# Nanobody variants against a cupin type-2 domain-containing protein

Target, cupin type-2 domain-containing protein: MDKGFSKDLSELMQFPTEGIFSTVLAKDEGYNYTLMCLAAGTNIDEHTSTKTGVVQVLKGKGIFRLFDKDIEMKEGTFIFMPANAPHSLHADEDLAILLCLTK

Starting nanobody, numbered sequentially rather than by an antibody scheme: EVQLVESGGGLVQPGGSLRLSCAASGRTLSTDAMAWYRQAPGKGRELVAGIISEIWLFYADSVKGRFTISRDNAKNTLYLQMNSLRPEDTAVYYCAAAAPGKSPGYGLDESDYDYWGQGTLVTVSS

A model of the two together, with the target as the first chain:
């Protein structure tokens, strides 16, 4: 039986020179919680997930496109995306997000 | 038909290092998402590290800083450099790849990977 754990995500943040470093914090059949650290200027092209998603911005700035709407990402921004929602994002500066995918 | 063959496993002392290789045949996998999974006795398979693209890498928190995933496109081979090994790293390690043209999404589910190797055993003795 898993007993849970705690982590200080600010201590885990690690930004590459370019691209994305992802750290999988917790994962099971029904969920995946991942810390994503995107270097400034990085894009994630439009895609979908079969799971419902939450994006919680922890640090940095960017633009998150959800369907046909652009959402400003800044520290504290909370984004809910339903399963199969088309989305993309662009990091304007080093951008850290907590991605939570659930069935 | 794609085939994945892992090698480089073995017995190593705690604190030691191993490099796992996953040779791909049947097609070039340079743009496909690939990952390493592991399965300890009596446990389910868990993601260790993945590569979605040349600039997007994943690591399980338990291995971050100790393991490095990389890919040599000229050799069509995925690697896992494992340093500072611990007894809890003991497992059969599997290489996995997504089908060509399949969107991997975030690459975090086993169902994102369509081809799997037979595994290579890593034993870290206490």
């Amino acid at each position: 039986m898993d007993k849970g754990f705690s982590k200080d995500l600010s201590e885990l943040m690690q930004f590459p020179t370019e691209g994305i470093f992802s750290t999988v914090l917790a994962k099971d059949e029904g969920y995946n919680y991942t810390l994503m650290c995107l270097a400034a200027g990085t894009n994630i092209d439009e895609h979908t997930s079969t799971k419902t998603g939450v994006v919680q911005v922890l640090k940095g700035k960017g633009i998150f496109r959800l369907f046909d709407k652009d959402i400003e990402m800044k520290e504290g921004t909370f984004i809910f995306m339903p399963a199969n929602a088309p989305h993309s994002l662009h990091a304007d500066e080093d951008l850290a997000i907590l991605l939570c995918l659930t069935k | 038909e794609v085939q994945l063959v892992e090698s480089g496993g073995g017995l190593v002392q705690p604190g030691g290092s191993l490099r796992l290789s996953c040779a791909a045949s049947g097609r070039t996998l340079s743009t496909d998402a690939m990952a390493w999974y592991r399965q300890a006795p009596g446990k389910g398979r868990e993601l260790v590290a993945g590569i979605i693209s040349e600039i997007w890498l994943f690591y399980a928190d338990s291995v971050k800083g100790r393991f490095t995933i990389s890919r040599d496109n000229a050799k069509n081979t995925l690697y896992l450099q494992m340093n500072s090994l611990r007894p809890e790293d003991t497992a059969v390690y599997y290489c996995a790849a997504a089908a060509p043209g399949k969107s991997p999404g975030y690459g975090l589910d086993e169902s994102d990977y369509d081809y799997w190797g037979q595994g290579t055993l890593v034993t870290v003795s206490s």

All structures and changes in binding described here are computed predictions, not measurements.

## Round 1: I55K/Y106W

The predicted annotation for I55K/Y106W is strongly affinity-enhancing. In CDR2, Lys55 gives up isoleucine's contact with target Gly19 and adds a salt bridge to target Glu18. In CDR3, Tyr106 lies against target Met36, His47, Leu99 and Leu101, with hydrogen bonds to His47 and His87. Trp106 keeps all of these and also reaches target Ile44, Val55, Phe64, Met81, Leu89 and Ile97.

The larger indole probably fills this mostly hydrophobic pocket better, although the round does not separate the two mutations. This variant becomes the current lead.

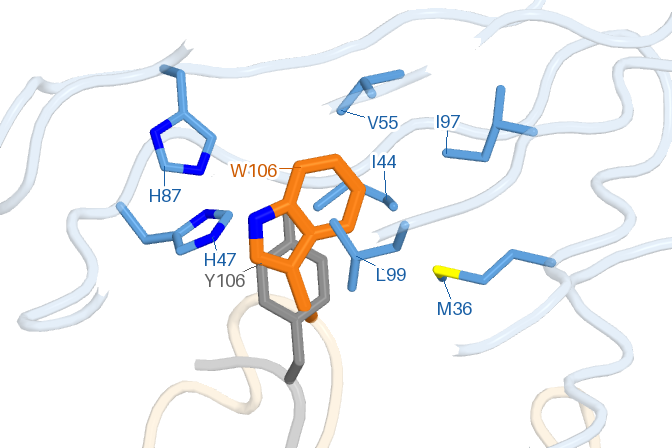
Y106W, with the old side chain in gray, the new one in orange, and target Met36, Ile44, His47, Val55, His87, Ile97 and Leu99 in blue. Only one of the repeated predictions is pictured each time, with dashes for its possible hydrogen bonds; the text counts only contacts that most of the models share.

## Round 2: W56Y/F58I

If W56Y/F58I is introduced, the computed verdict for binding is impairment. In CDR2, Tyr56 still touches target Ile20 and Met36 but lacks tryptophan's hydrogen bond to target Ser22. Binder Ile58 rests against that serine, as phenylalanine does. Binder Leu108 and Asp109 also lose their polar links to target Lys27, though Leu108 gains packing nearby. The missing polar contacts may explain the decline, and the current lead stays.

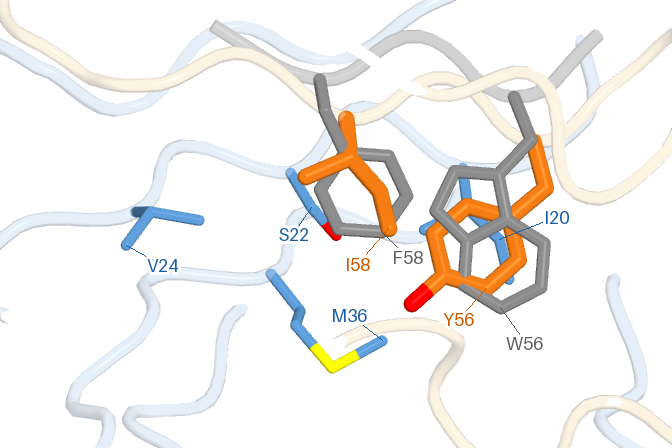
W56Y/F58I beside target Ile20, Ser22, Val24 and Met36.

## Round 3: K55T/D109W

After K55T/D109W, the interface is predicted to be far less stable. In the current lead, Lys55 forms a salt bridge with target Glu18, and CDR3 Asp109 pairs with target Lys27 and Lys51. The mutations remove both binder charges and put a bulky ring at 109. The variant cannot be placed reliably on the target, so its contacts are unknown and lost charge pairing is only a possible cause. Neither mutation is kept.

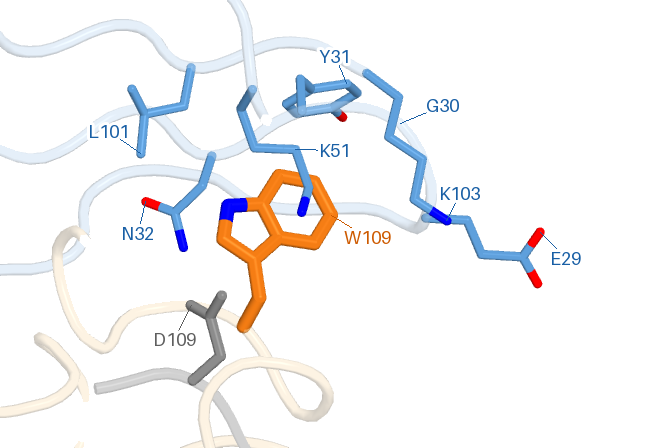
D109W, shown with target Glu29, Gly30, Tyr31, Asn32, Lys51, Leu101 and Lys103.

## Round 4: K55V/W56Y

With K55V/W56Y, the modelled association with the target seems to deteriorate sharply. Valine cannot reproduce the salt bridge from binder Lys55 to target Glu18, and tyrosine replaces the indole that hydrogen-bonds to target Ser22. Again, no trustworthy arrangement of the complex emerges, so there are no new contacts to explain the loss. The current lead is unchanged.

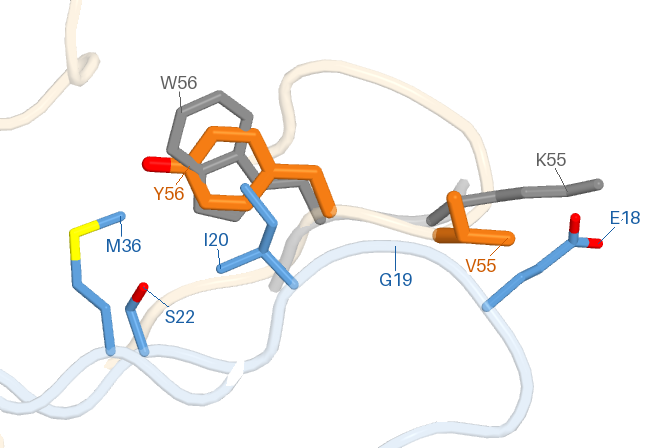
K55V/W56Y, shown with target Glu18, Gly19, Ile20, Ser22 and Met36.

## Round 5: K55Q/G105N

The K55Q/G105N variant is predicted to bind much worse. Binder Gln55 stays against target Glu18 but makes no salt bridge. In CDR3, Gly105 only grazes target Ile44 and His47, whereas Asn105 hydrogen-bonds to target Thr50 and touches Lys51. Glycine may allow a backbone shape that suits neighbouring Trp106, but that effect cannot be separated here from the lost charge. Both mutations are dropped.

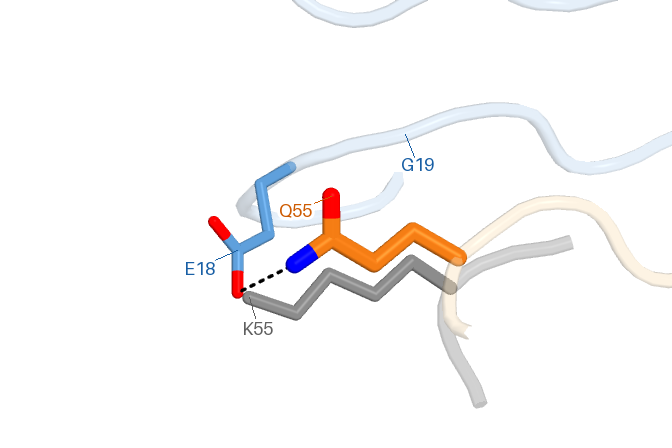
K55Q next to target Glu18 and Gly19.

## Round 6: K55R/W106F

K55R/W106F is annotated in the prediction as strongly affinity-reducing. Binder Arg55 preserves lysine's contacts, including the salt bridge to target Glu18. Phe106 remains in the pocket but loses the hydrogen bonds to target His47 and His87, and no longer reaches target Val55, Phe64, Leu89, Ile97 or Leu101. The smaller ring, which has no hydrogen-bond donor, is the likelier cause. The current lead stands.

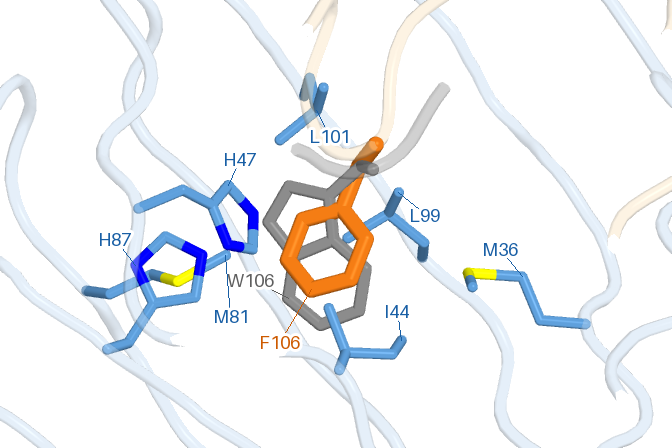
W106F among target Met36, Ile44, His47, Met81, His87, Leu99 and Leu101.

## Round 7: F58H/S103H

Introducing F58H/S103H is expected to impair binding. Binder His58 adds a hydrogen bond to target Ser22, while binder Trp56 loses its own, which suggests competition for the serine. In CDR3, His103 leans on target His47, which Ser103 only brushes. Binder Trp106 also slips from target Val55 and Phe64. The new histidine contacts apparently do not compensate, and neither mutation is carried forward.

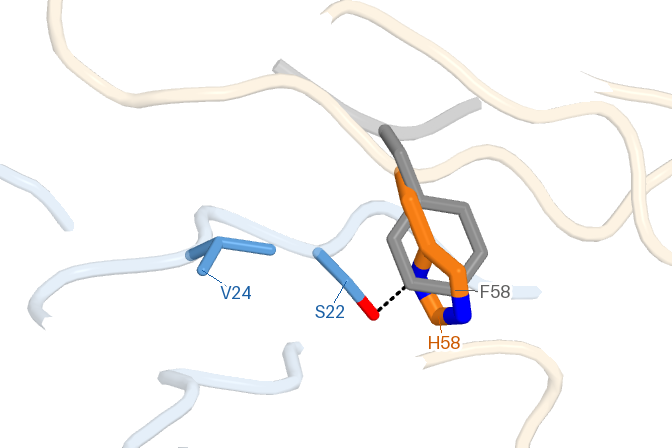
F58H beside target Ser22 and Val24.

## Round 8: W56Y/S103Y

The modelled interface after W56Y/S103Y is plausibly much less stable. As in round 2, binder Tyr56 keeps target Ile20 and Met36 but misses the hydrogen bond to Ser22. Binder Tyr103 offers little in return, trading serine's faint contact with target His47 for faint ones with Asp45 and Glu46. The salt bridge from binder Asp109 to target Lys27 also disappears. The current lead is retained.

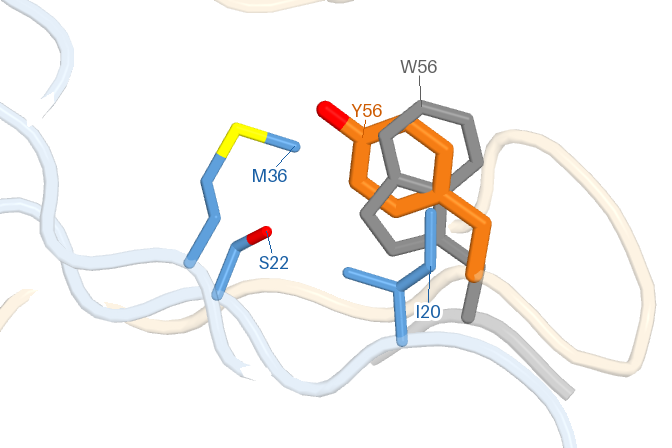
W56Y with target Ile20, Ser22 and Met36.

## Round 9: W106L

With W106L, the predicted association deteriorates greatly. Binder Leu106 touches only target Leu99 and Leu101, giving up the rest of the pocket and the hydrogen bonds to its histidines. This single mutation isolates position 106 and suggests that hydrophobicity alone is insufficient: the pocket appears to need a large, flat side chain with a polar group. Trp106 stays.

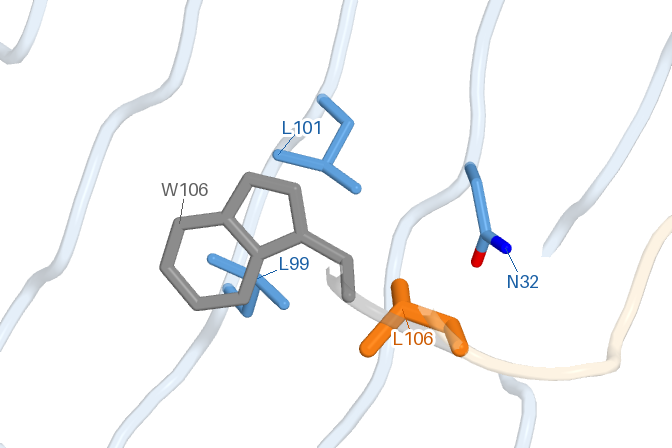
W106L with target Asn32, Leu99 and Leu101, the old binder superimposed on the new pose.

## Round 10: L57Y/G105T

For the L57Y/G105T variant, computed binding is much worse. Binder Tyr57 retains the backbone hydrogen bonds to target Ile20 and Ser22 but loses leucine's contact with Phe21. Binder Thr105 sits more firmly against target His47 than glycine does, while Trp106 loses target Val55 and Ile97. Poorer packing along the strand or a branched residue beside the tryptophan could each contribute. Both mutations are set aside.

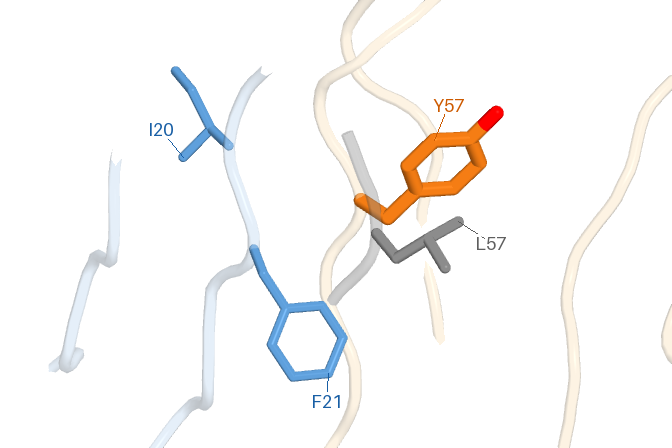
L57Y next to target Ile20 and Phe21.

## Round 11: F58L

The computed annotation for F58L is affinity-enhancing. Binder Phe58 contacts only target Ser22, while Leu58 also meets Val24, so a branched aliphatic side chain probably fits this strand surface better. Binder Trp56 gains target Ile44. Trp106 loses target Val55, Phe64 and Ile97, which suggests that these particular contacts do not decide an outcome on their own. F58L joins I55K/Y106W in the current lead.

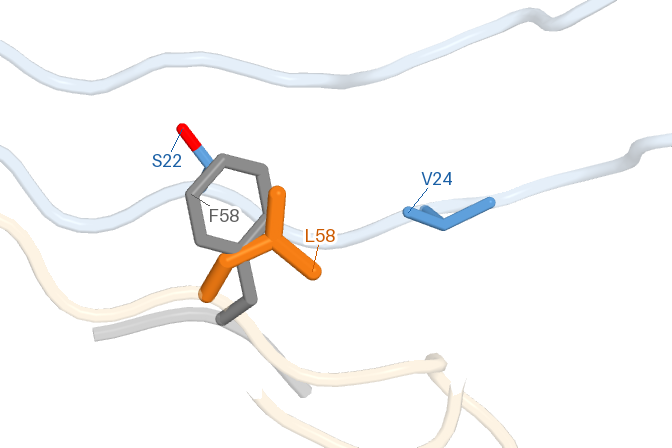
F58L beside target Ser22 and Val24.

## Round 12: K55V

If K55V is introduced, the predicted verdict for binding is essentially no change. Binder Val55 loses the salt bridge but lies against target Glu18 and Gly19 and keeps the backbone hydrogen bond to Ile20. Binder Asp109 also loses its pairing with target Lys51.

The charge at 55 thus looks dispensable, at least in this background. By inference, the accompanying mutations account for most of the change in rounds 1, 3, 4 and 5. The current lead keeps Lys55.

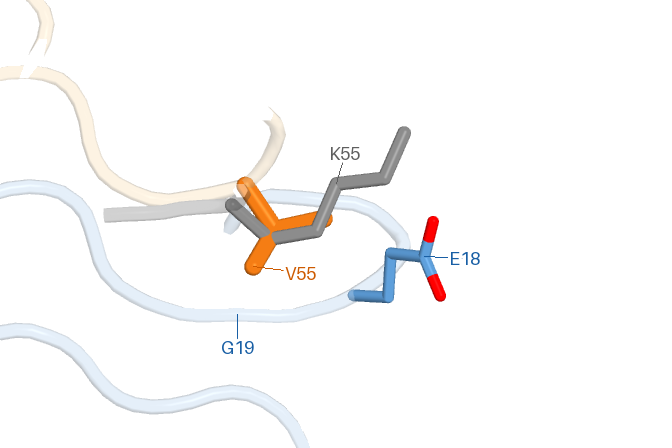
K55V next to target Glu18 and Gly19.

## Round 13: L57S/G105N

After L57S/G105N, the computed interface is plausibly less stable. Binder Ser57 maintains the backbone pairing with target Ile20 and Ser22 but no longer reaches Phe21. Binder Asn105 exchanges glycine's marginal contact with target His47 for a hydrogen bond to Ser49. As in round 10, the leucine and glycine are replaced together, so their shares of the loss remain unresolved. Neither mutation is adopted.

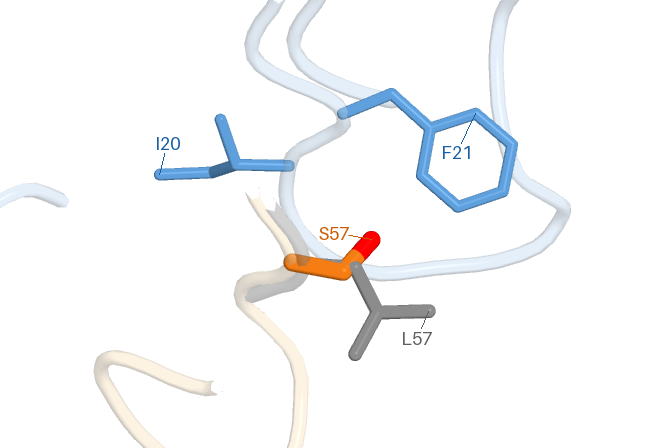
L57S next to target Ile20 and Phe21.

## Round 14: W56M/Y59F

The W56M/Y59F variant is expected to bind far worse. Binder Met56 holds only target Ile20, losing Met36, Ile44 and the hydrogen bond to Ser22. In CDR2, Phe59 makes the same backbone hydrogen bonds to target Ser22 and Val24 as tyrosine. The contacts therefore point to the missing indole at 56 as the probable cause. The current lead stays.

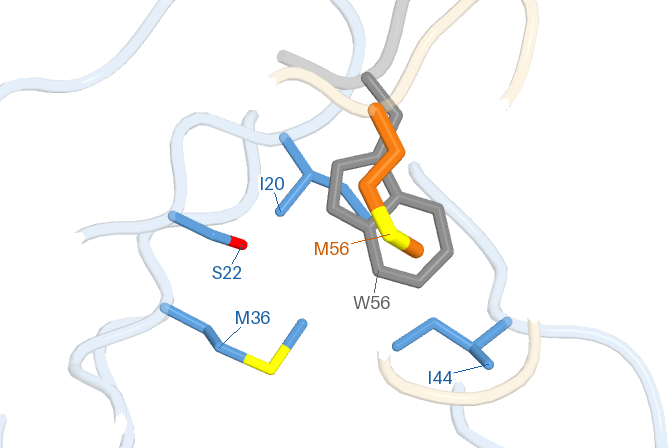
W56M with target Ile20, Ser22, Met36 and Ile44.

## Round 15: Y59V/S103D

With Y59V/S103D, the modelled association seems to improve. Binder Val59 keeps the backbone pairing and adds contact with target Phe21; valine's preference for extended backbones may also help. Binder Asp103 only skims target Glu46 and His47, much as serine skims His47. Elsewhere, framework Asp61 gains target Leu25, Trp106 recovers target Val55 and Phe64, and Trp56 releases target Ile44. Neither mutation is tested alone, and both enter the current lead.

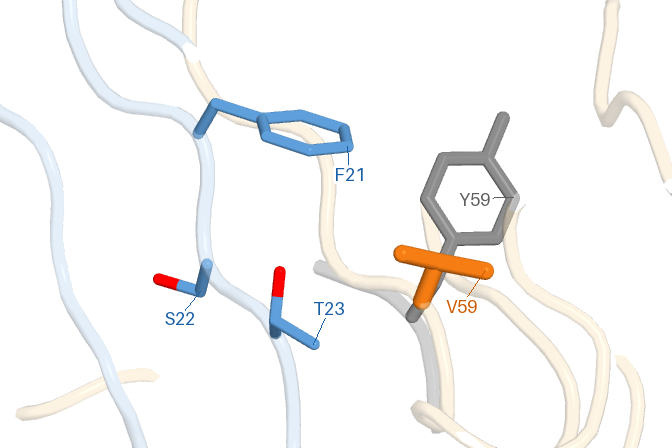
Y59V beside target Phe21, Ser22 and Thr23.

## Round 16: W56F

The predicted annotation for W56F is strongly affinity-reducing. Binder Phe56 still contacts target Ile20 and Met36 but cannot hydrogen-bond to Ser22. Other packing loosens too: binder Leu57, Asp61 and Trp106 lose target Phe21, Leu25 and Val55, respectively. Since tyrosine and methionine at 56 also appear only in poorer variants, both the shape and the NH of the indole probably matter. Trp56 is kept.

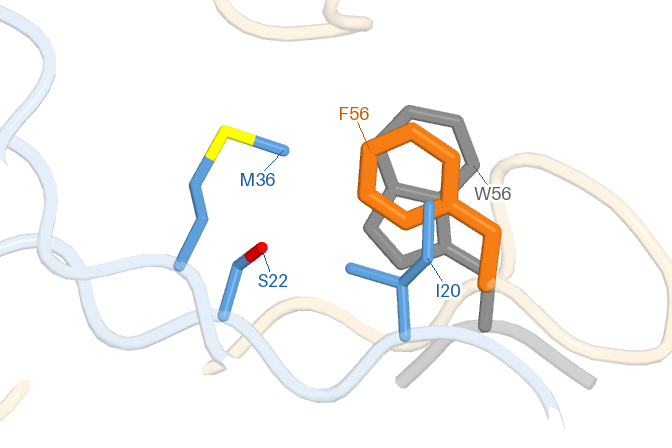
W56F with target Ile20, Ser22 and Met36.

## Final design

The best variant overall is the round 15 design, carrying I55K/F58L/Y59V/S103D/Y106W. It is predicted to bind far better than the starting nanobody, and its interface is modelled with confidence.

Final sequence: EVQLVESGGGLVQPGGSLRLSCAASGRTLSTDAMAWYRQAPGKGRELVAGIISEKWLLVADSVKGRFTISRDNAKNTLYLQMNSLRPEDTAVYYCAAAAPGKDPGWGLDESDYDYWGQGTLVTVSS

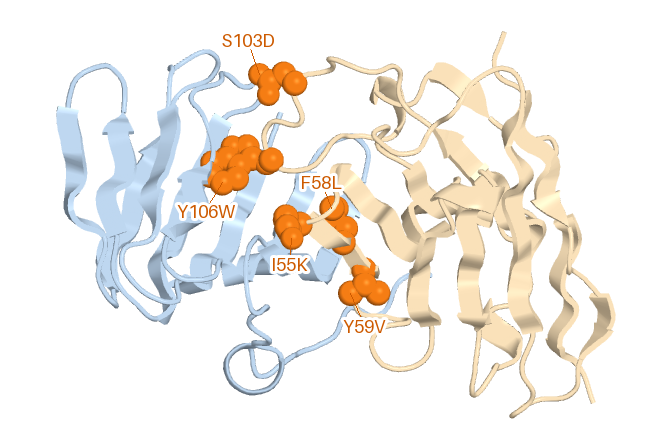
The whole final complex, with the target in pale blue, the binder in pale orange and the side chains that differ from the start as orange spheres.

## What this target wants from a binder

The predictions favor two tryptophan anchors, each supported by a single-mutation comparison. Binder Trp106 fills the hydrophobic pocket and hydrogen-bonds to target His47 and His87. Binder Trp56 covers target Ile20 and Met36 and hydrogen-bonds to Ser22.

They also favor a CDR2 backbone paired with the target strand from Ile20 to Val24, with aliphatic side chains along it. Binder Leu58 has direct support, while the evidence for Leu57 and Val59, both against target Phe21, comes from paired mutations. Binder position 55 accepts lysine or valine about equally. Framework Asp61 and Lys64 add polar contacts but are never varied.

The clearest thing to avoid, in these predictions, is a smaller side chain at binder position 56 or 106, even an aromatic one. With less certainty, they favor keeping glycine at 105, avoiding rings at 103, and leaving an acidic residue at 109 to face target Lys27 and Lys51.